Side-chain swaps in a minibinder against an uncharacterized protein of phage P2

The starting design was a helical minibinder of 94 residues that lay with its third helix against the target, the uncharacterized 10.2 kDa protein in the GpA 5' region of Escherichia phage P2. All structures and binding changes described here were computed predictions, not measurements.

Target sequence: MSIRIEIGERYVVTSDSFQFILHEKKRAESGKNAGQEWLAVVGYYPKLSQLVSGLMHHDILTGSAKSFADLNVQVEQLSKRCSEAFGSYGR

Starting design: GRSEGFRLAELALRGEEADAEEFARFMRRRIRRARNVDEFRLALRVLRHARSAQRARVELARRGPGRAARRLERLLRRSIRQVRRYSRRAFALD

The predicted pose of the binder on its target:
């Protein structure tokens, strides 16, 4: 069974026989391949809950929030996108 | 202090589960006590790489030689380097 779940515009979840795989969408910004997209693996997780935690950590580590207030907004927005993505998939 | 953080990190990197968990607890305390987002991110980065190293070791113990094992070995080496790199920055401010 092939699983592909998009979380917002930045992340994609797939799976193999054993684990969930978190990807980040990447885009070439210059050169002959400018505008092309591919998926970069962020991590492998045996449980979806671990993937969600890893996603939150990755987003925090790669984001630009400069205060805890801004960080909280970032986390709340991502949490909402996760709920939307996983709620739609389970239907 | 500074020497405690480095000592715990090096013990954790040897791969024993109890040592890895002790370092994880140490880093979770630093995350809770971070004074700003930069300290928070730095501690989180150390913890993430330490967990990556431990996961790689567990998986390597399950696998025989081959391409998957070689990839896990590279991940483990990279994770160890990153723990050391970011620990130097994290504990330099103690």
């Amino acid at each position: 069974m092939s699983i592909r779940i998009e979380i917002g515009e930045r992340y994609v979840v797939t799976s193999d026989s054993f684990q969930f795989i978190l990807h980040e969408k990447k885009r070439a910004e210059s050169g002959k391949n400018a505008g092309q997209e591919w998926l970069a693996v962020v991590g492998y997780y045996p449980k979806l809950s671990q993937l969600v935690s890893g996603l939150m950590h990755h987003d925090i580590l790669t984001g630009s929030a400069k205060s805890f207030a801004d960080l909280n907004v970032q986390v709340e927005q991502l949490s909402k996108r996760c709920s939307e993505a996983f709620g739609s998939y389970g239907r | 202090g500074r020497s405690e953080g480095f000592r715990l990190a090096e013990l954790a990197l040897r791969g024993e589960e109890a040592d890895a968990e002790e370092f994880a607890r140490f880093m979770r305390r630093r995350i809770r006590r971070a004074r700003n987002v930069d300290e928070f991110r730095l501690a989180l980065r150390v913890l993430r790489h330490a967990r990556s190293a431990q996961r790689a070791r567990v998986e390597l113990a399950r696998r025989g030689p081959g391409r998957a094992a070689r990839r896990l070995e590279r991940l483990l080496r990279r994770s160890i380097r990153q723990v050391r790199r970011y620990s130097r920055r994290a504990f330099a401010l103690d």

Binder V37 rested on target S67 and F68, and binder F40 on target I60, F68 and L71. Binder L44 met target H57, I60 and L61, the last of which also touched binder R41, R45 and R48. Two of these arginines made hydrogen bonds to the target backbone, R41 at I60, G63 and A65, and R45 at L61. Each step applied swaps to the baseline, meaning the best design so far, and swaps always refer to binder positions.

Step 1, R41→K + R48→H, replaced two of the arginines around target L61. The prediction was a far better binder, and it became the baseline. K41 still lay against target L61 but bonded only to the G63 backbone, while H48 packed against target H57 and L61 and hydrogen-bonded to H57. The histidine pairing may have supplied a well-placed polar contact, although the credit could not be divided between the swaps.

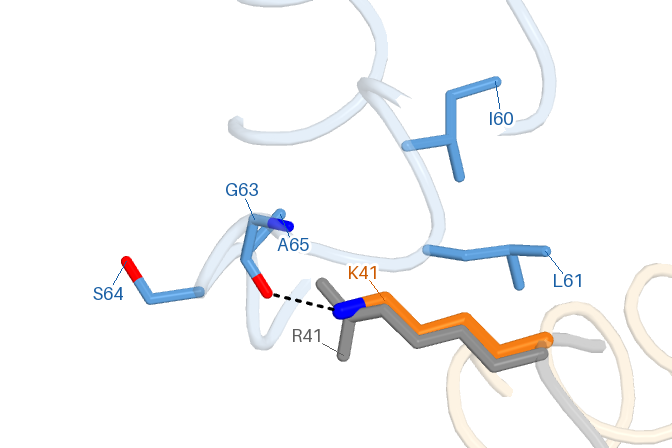
R41→K beside target I60, L61, G63 and A65, with the old side chain in gray, the new one in orange and target residues in blue. In every panel, a dashed line is a polar contact in that particular model; a bond that most other predictions lack is treated as absent in the text.

Step 2 was R55→N + L75→H. R55 had bonded to the backbone of target Y44 and leaned on Y45 and Q50, while L75 grazed target Y44. Modelled binding showed a loss relative to the baseline. N55 only brushed the arginine's former partners, and H75 just reached target V42. Shorter reach at position 55 may have mattered in this background, as may the more polar residue in the fourth helix.

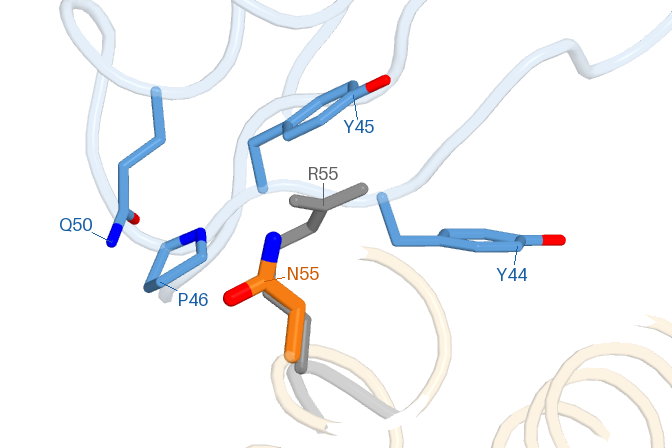
R55→N with target Y44, Y45, P46 and Q50.

Step 3, V37→I + K41→R, changed the valine on target K66, S67 and F68 and the lysine at target L61 and G63. The computed effect on binding was unfavorable. I37 traded target S67 for L71, and R41 recovered its original backbone bonds but no longer packed against target L61. Additional hydrogen bonds thus did not guarantee a better prediction.

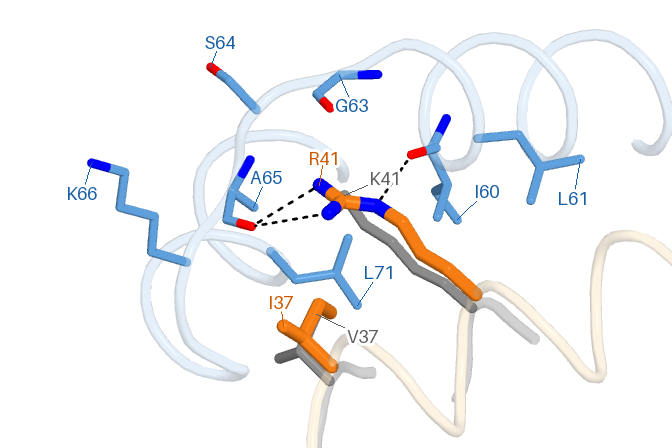
V37→I + K41→R with target I60, L61, G63, A65, K66 and L71.

Step 4, N36→I + E59→V, altered residues in only light contact, N36 with target F68 and E59 with target F18, Q19 and P46. Checked in silico, it looked like a large downgrade. The binder could not be placed reliably, so contacts offered no explanation. Asparagine often caps the start of a helix and valine favors helices less than glutamate, so the binder's own shape may have suffered.

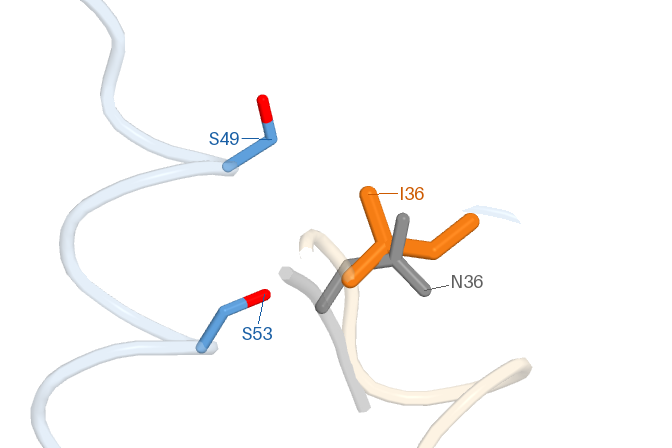
N36→I with target S49 and S53, the old binder laid onto the new pose.

Step 5 was R57→H + E59→L. R57 had no lasting contact with the target, and E59 skimmed target F18, Q19 and P46. The complex was predicted to form much more readily, and both swaps were carried forward. L59 settled against target Y44 and P46, binder R62 bonded to the backbone of target F18, and binder L72 replaced R71 against target Y44. Leucine probably suited this largely nonpolar patch better than a carboxylate, though an indirect contribution from H57 remained possible.

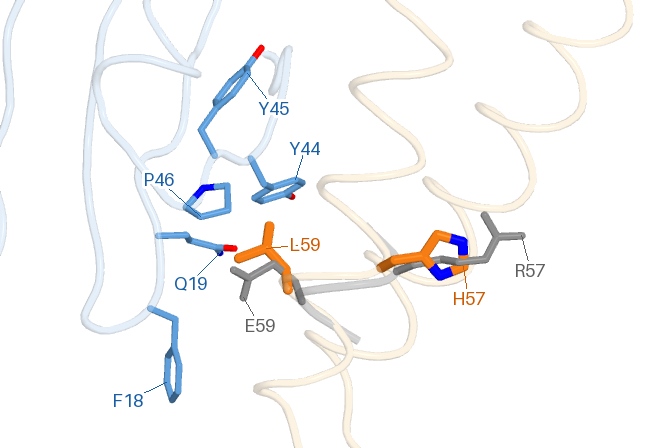
R57→H + E59→L with target F18, Q19, Y44, Y45 and P46.

Step 6, N36→W + L59→F, put aromatic rings in place of the asparagine near target F68 and the leucine on target Y44 and P46. The predicted interaction suffered slightly. W36 still hardly reached target F68, F59 moved over to target F18 and Q19, and binder R55 lost its bond to target Y44. The larger ring may have fitted the leucine's site less neatly.

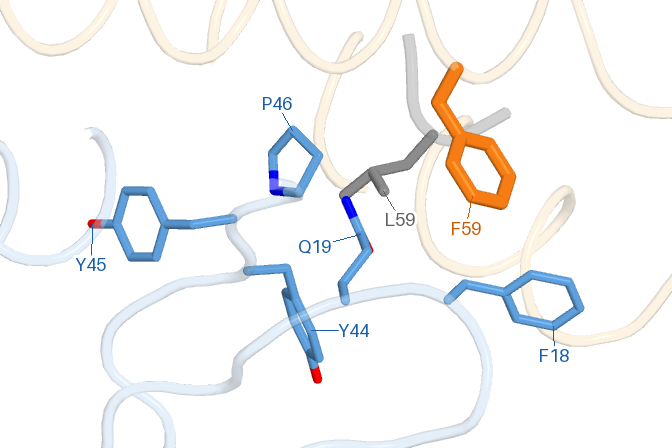
L59→F with target F18, Q19, Y44, Y45 and P46.

Step 7 was V37→L + R63→W. V37 sat on target K66, S67 and F68, and loop residue R63 formed a salt bridge with target D16 while lying against F18. No appreciable change in binding was predicted, and the baseline stayed. L37 kept the valine's partners, and W63 kept target F18 without the salt bridge. New packing of binder V58 and R62 on target P46 may have offset that loss.

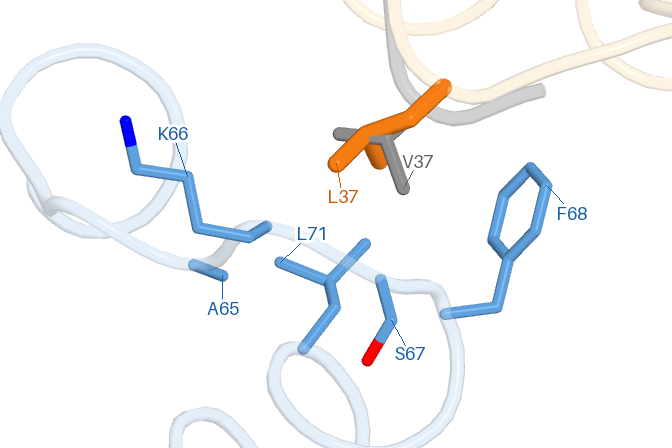
V37→L with target A65, K66, S67, F68 and L71.

Step 8, V58→L + R63→M, replaced a valine at the fringe of target P46 and the arginine paired with target D16. Computed binding was about level with the baseline, which was retained. L58 found no consistent partner, and M63 lay against target F18. The salt bridge again appeared dispensable, perhaps because a nonpolar side chain could still cover the aromatic ring.

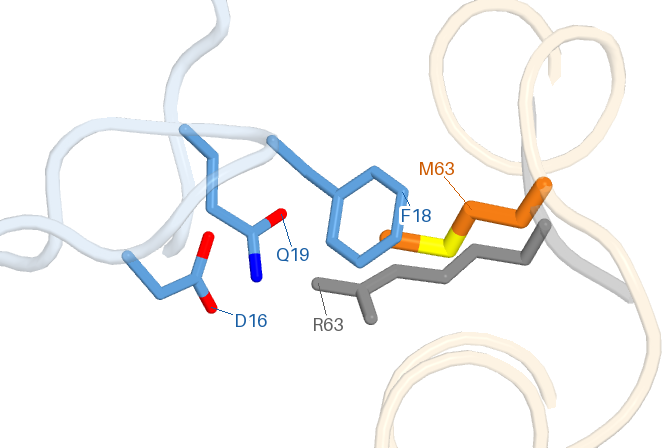
R63→M with target D16, F18 and Q19.

Step 9, V37→S + R63→K, changed the valine on target K66, S67 and F68 and the arginine at target D16 and F18. The predicted effect on binding was strongly unfavorable, and no dependable pose emerged. Since position 63 had accepted less conservative swaps, the likelier cause was the small, polar serine, which offered little nonpolar surface to target F68.

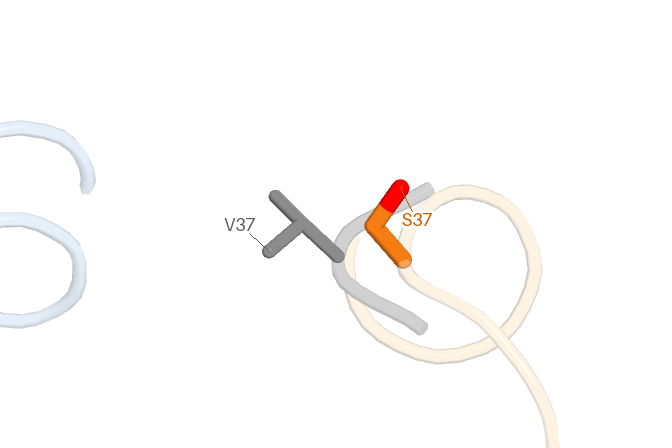
V37→S, with the old binder laid onto the new pose.

Step 10, V37→Y + L59→F, enlarged both the valine beside target F68 and the leucine on target Y44 and P46. In silico, the pair looked like a major downgrade. Y37 added target A65 and L71, and F59 added target Q19 and Y45, but binder H48 lost its hydrogen bond to target H57. Bulk at both ends of the helix may have disturbed the fit between them.

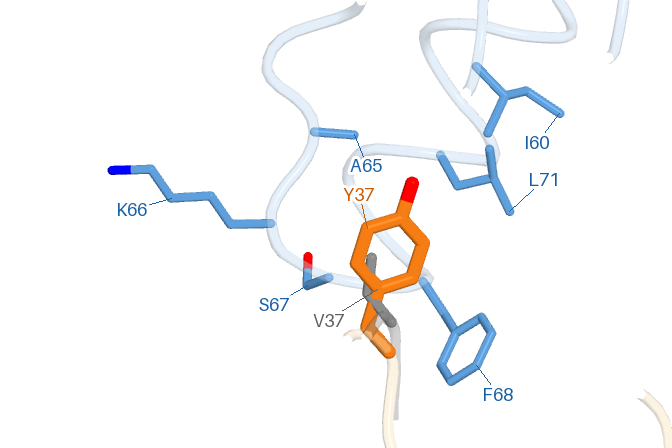
V37→Y with target I60, A65, K66, S67, F68 and L71.

Step 11 was K41→L + V58→W. K41 had rested on target L61 and bonded to the G63 and A65 backbone, while V58 grazed target P46. The complex was expected to form far less readily, and its arrangement was uncertain. A leucine side chain cannot donate hydrogen bonds to the target loop, which plausibly contributed, although the bulky tryptophan could not be excluded.

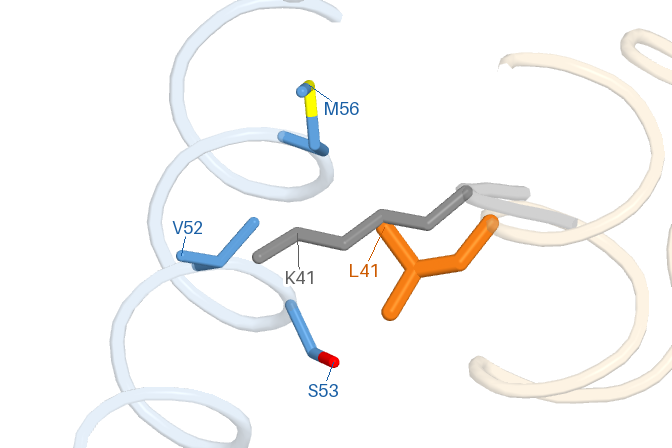
K41→L with target V52, S53 and M56, the old binder laid onto the new pose.

Step 12, R45→I + R63→W, removed the arginines bonded to the backbone of target L61 and to the side chain of target D16. The modelled interaction suffered greatly. I45 touched target L61 without a hydrogen bond, and W63 lay on target D16 and F18. Binder K41 and H48 also lost their bonds to target A65 and H57, respectively. Because W63 had been tolerated in step 7, suspicion fell mainly on the short, branched isoleucine.

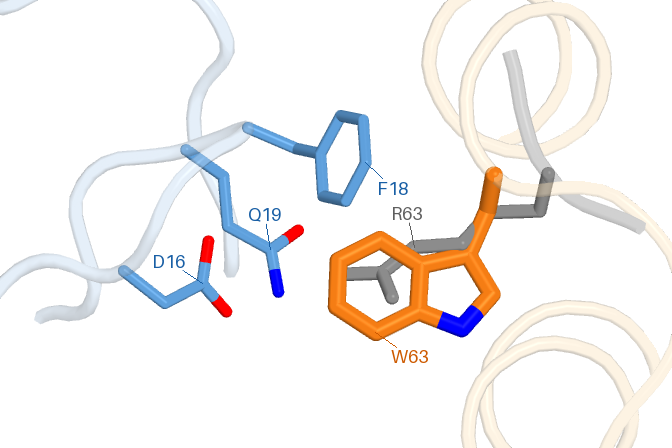
R63→W with target D16, F18 and Q19.

Step 13, V58→E + L59→Q, placed polar residues where V58 had skimmed target P46 and L59 had covered target Y44 and P46. The prediction was a worse binder. E58 made no stable contact, while Q59 met target F18 and P46 and hydrogen-bonded to target Q19. That bond apparently did not repay the lost packing on target Y44, to which binder R55 also ceased to bond.

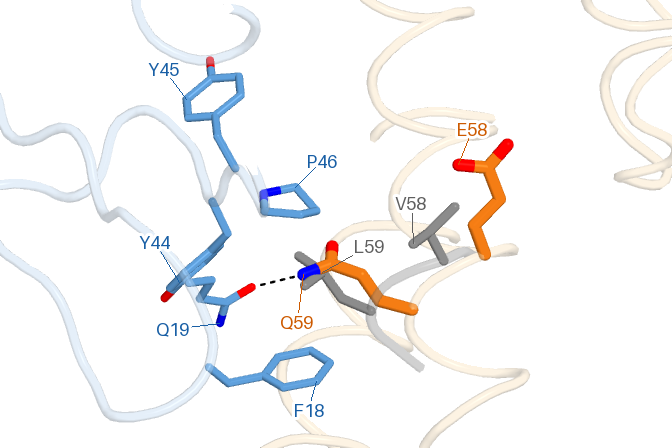
V58→E + L59→Q with target F18, Q19, Y44, Y45 and P46.

Step 14, K41→R + L47→H, changed the lysine at target L61, G63 and A65 and a leucine resting on target H57. Predicted binding fell below the baseline. H47 scarcely reached target H57, and R41, as in step 3, gained backbone bonding but gave up target L61. The repetition suggested that lysine fitted this site better, though neither step isolated it.

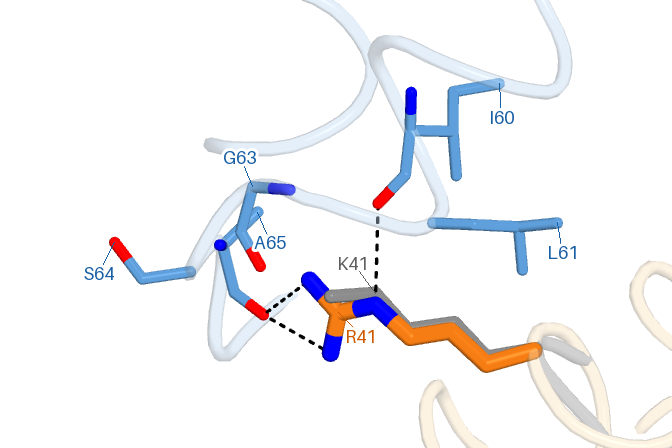
K41→R with target I60, L61, G63, S64 and A65.

Step 15 was L44→G + R55→I. L44 had nestled among target H57, I60 and L61, and R55 had bonded to target Y44 and touched Y45, P46 and Q50. The computed effect on binding was highly unfavorable, with no trustworthy placement of the binder. Glycine removed a central nonpolar side chain and probably loosened the helix, but the isoleucine's share was unknown.

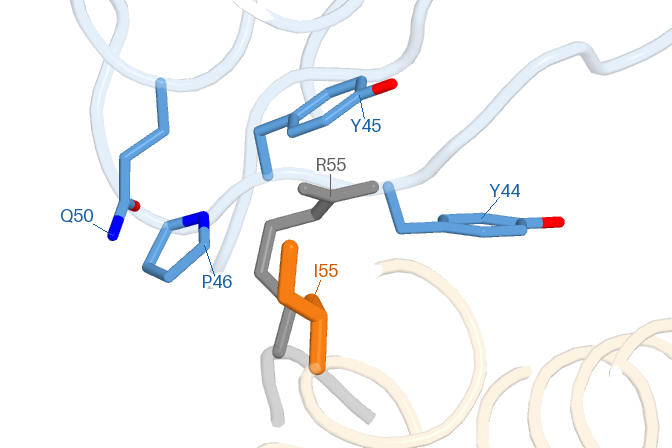
R55→I with target Y44, Y45, P46 and Q50.

Step 16, R55→N + R71→L, replaced the arginine spanning target Y44, Y45, P46 and Q50 and a fourth-helix arginine that brushed target Y44. Checked in silico, it looked like an upgrade, and it became the baseline. N55 rested on target P46, and L71 had no regular partner. Binder V58 closed onto target P46 and binder L59 added target Q19 and Y45, while binder R45 lost its backbone bond. A shorter residue 55 may have helped L59 settle, which was impossible in step 2 with glutamate there, but the accompanying swap also differed.

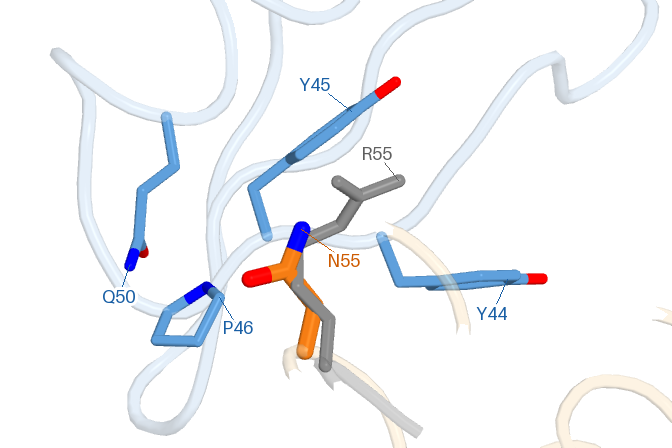
R55→N with target Y44, Y45, P46 and Q50.

Step 17, L47→Y + V58→W, enlarged the residues lying on target H57 and P46, respectively. The complex was predicted to form less readily. Both rings kept those partners, but binder L59 lost target Y45, and binder R62 lost target F18 and P46. The added bulk may have eased that end of the helix away from the target.

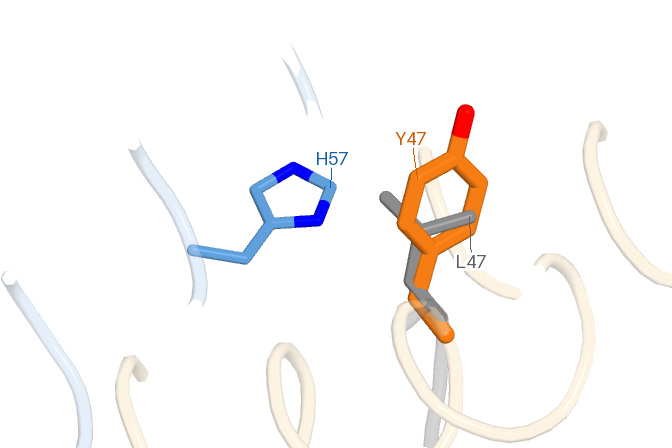
L47→Y with target H57.

Step 18, R35→D + V37→Y, changed a loop arginine that grazed target F68 and the valine on target K66, S67 and F68. The modelled interaction suffered. D35 made no persistent contact, Y37 again spread to target A65 and L71, and binder K41 lost its bond to target G63. Tyrosine may have crowded the target loop, though the charge reversal could also have contributed.

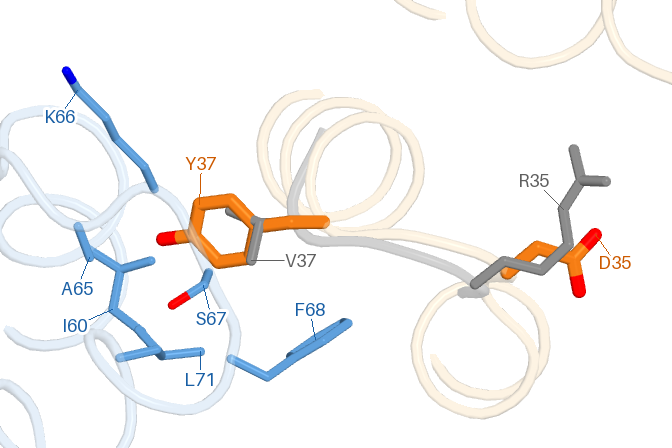
R35→D + V37→Y with target I60, A65, K66, S67, F68 and L71.

The best design was that of step 16, carrying R41→K + R48→H + R55→N + R57→H + E59→L + R71→L. It was predicted to bind far better than the start, with a confidently modelled interface.

Final design: GRSEGFRLAELALRGEEADAEEFARFMRRRIRRARNVDEFKLALRVLHHARSAQNAHVLLARRGPGRAARLLERLLRRSIRQVRRYSRRAFALD

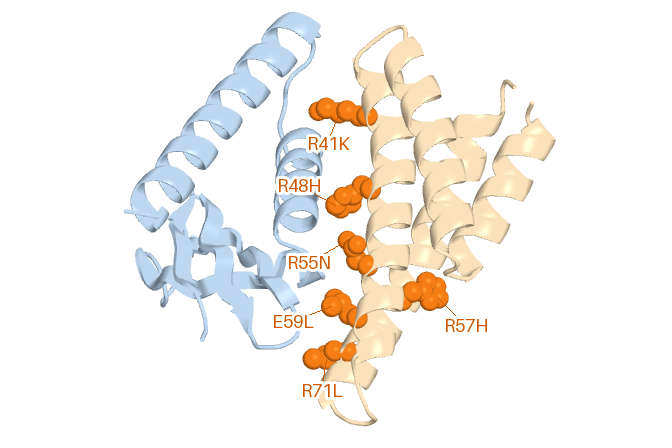
The whole final complex, with the target in pale blue, the binder in pale orange and side chains that differ from the start as orange spheres.

The predictions favored a helix that joined two patches on the target. At the first, formed by target H57, I60, L61, F68 and L71, they favored nonpolar packing from binder V37, F40, L44 and L47, with leucine also tolerated at 37. Polar contacts accompanied this packing, from binder K41 to the backbone of target G63 and from binder H48 to target H57, while the long side chain of binder R45 lay on target L61.

At the second patch, around target F18, Y44, Y45 and P46, they favored leucine at binder position 59, flanked by the compact N55 and V58. Binder R62 added a bond to the backbone of target F18, and binder L72 covered target Y44. Binder position 63 accepted arginine, methionine or tryptophan, each lying against target F18.

The predictions disfavored variants with serine or tyrosine at binder position 37, arginine or leucine at 41, glycine at 44, isoleucine at 45, histidine or tyrosine at 47, tryptophan at 58, or polar residues at 59. Because swaps came in pairs, these preferences remained inferences, but overall the predictions rewarded side chains that fitted without displacing their neighbors more than those that simply added contacts.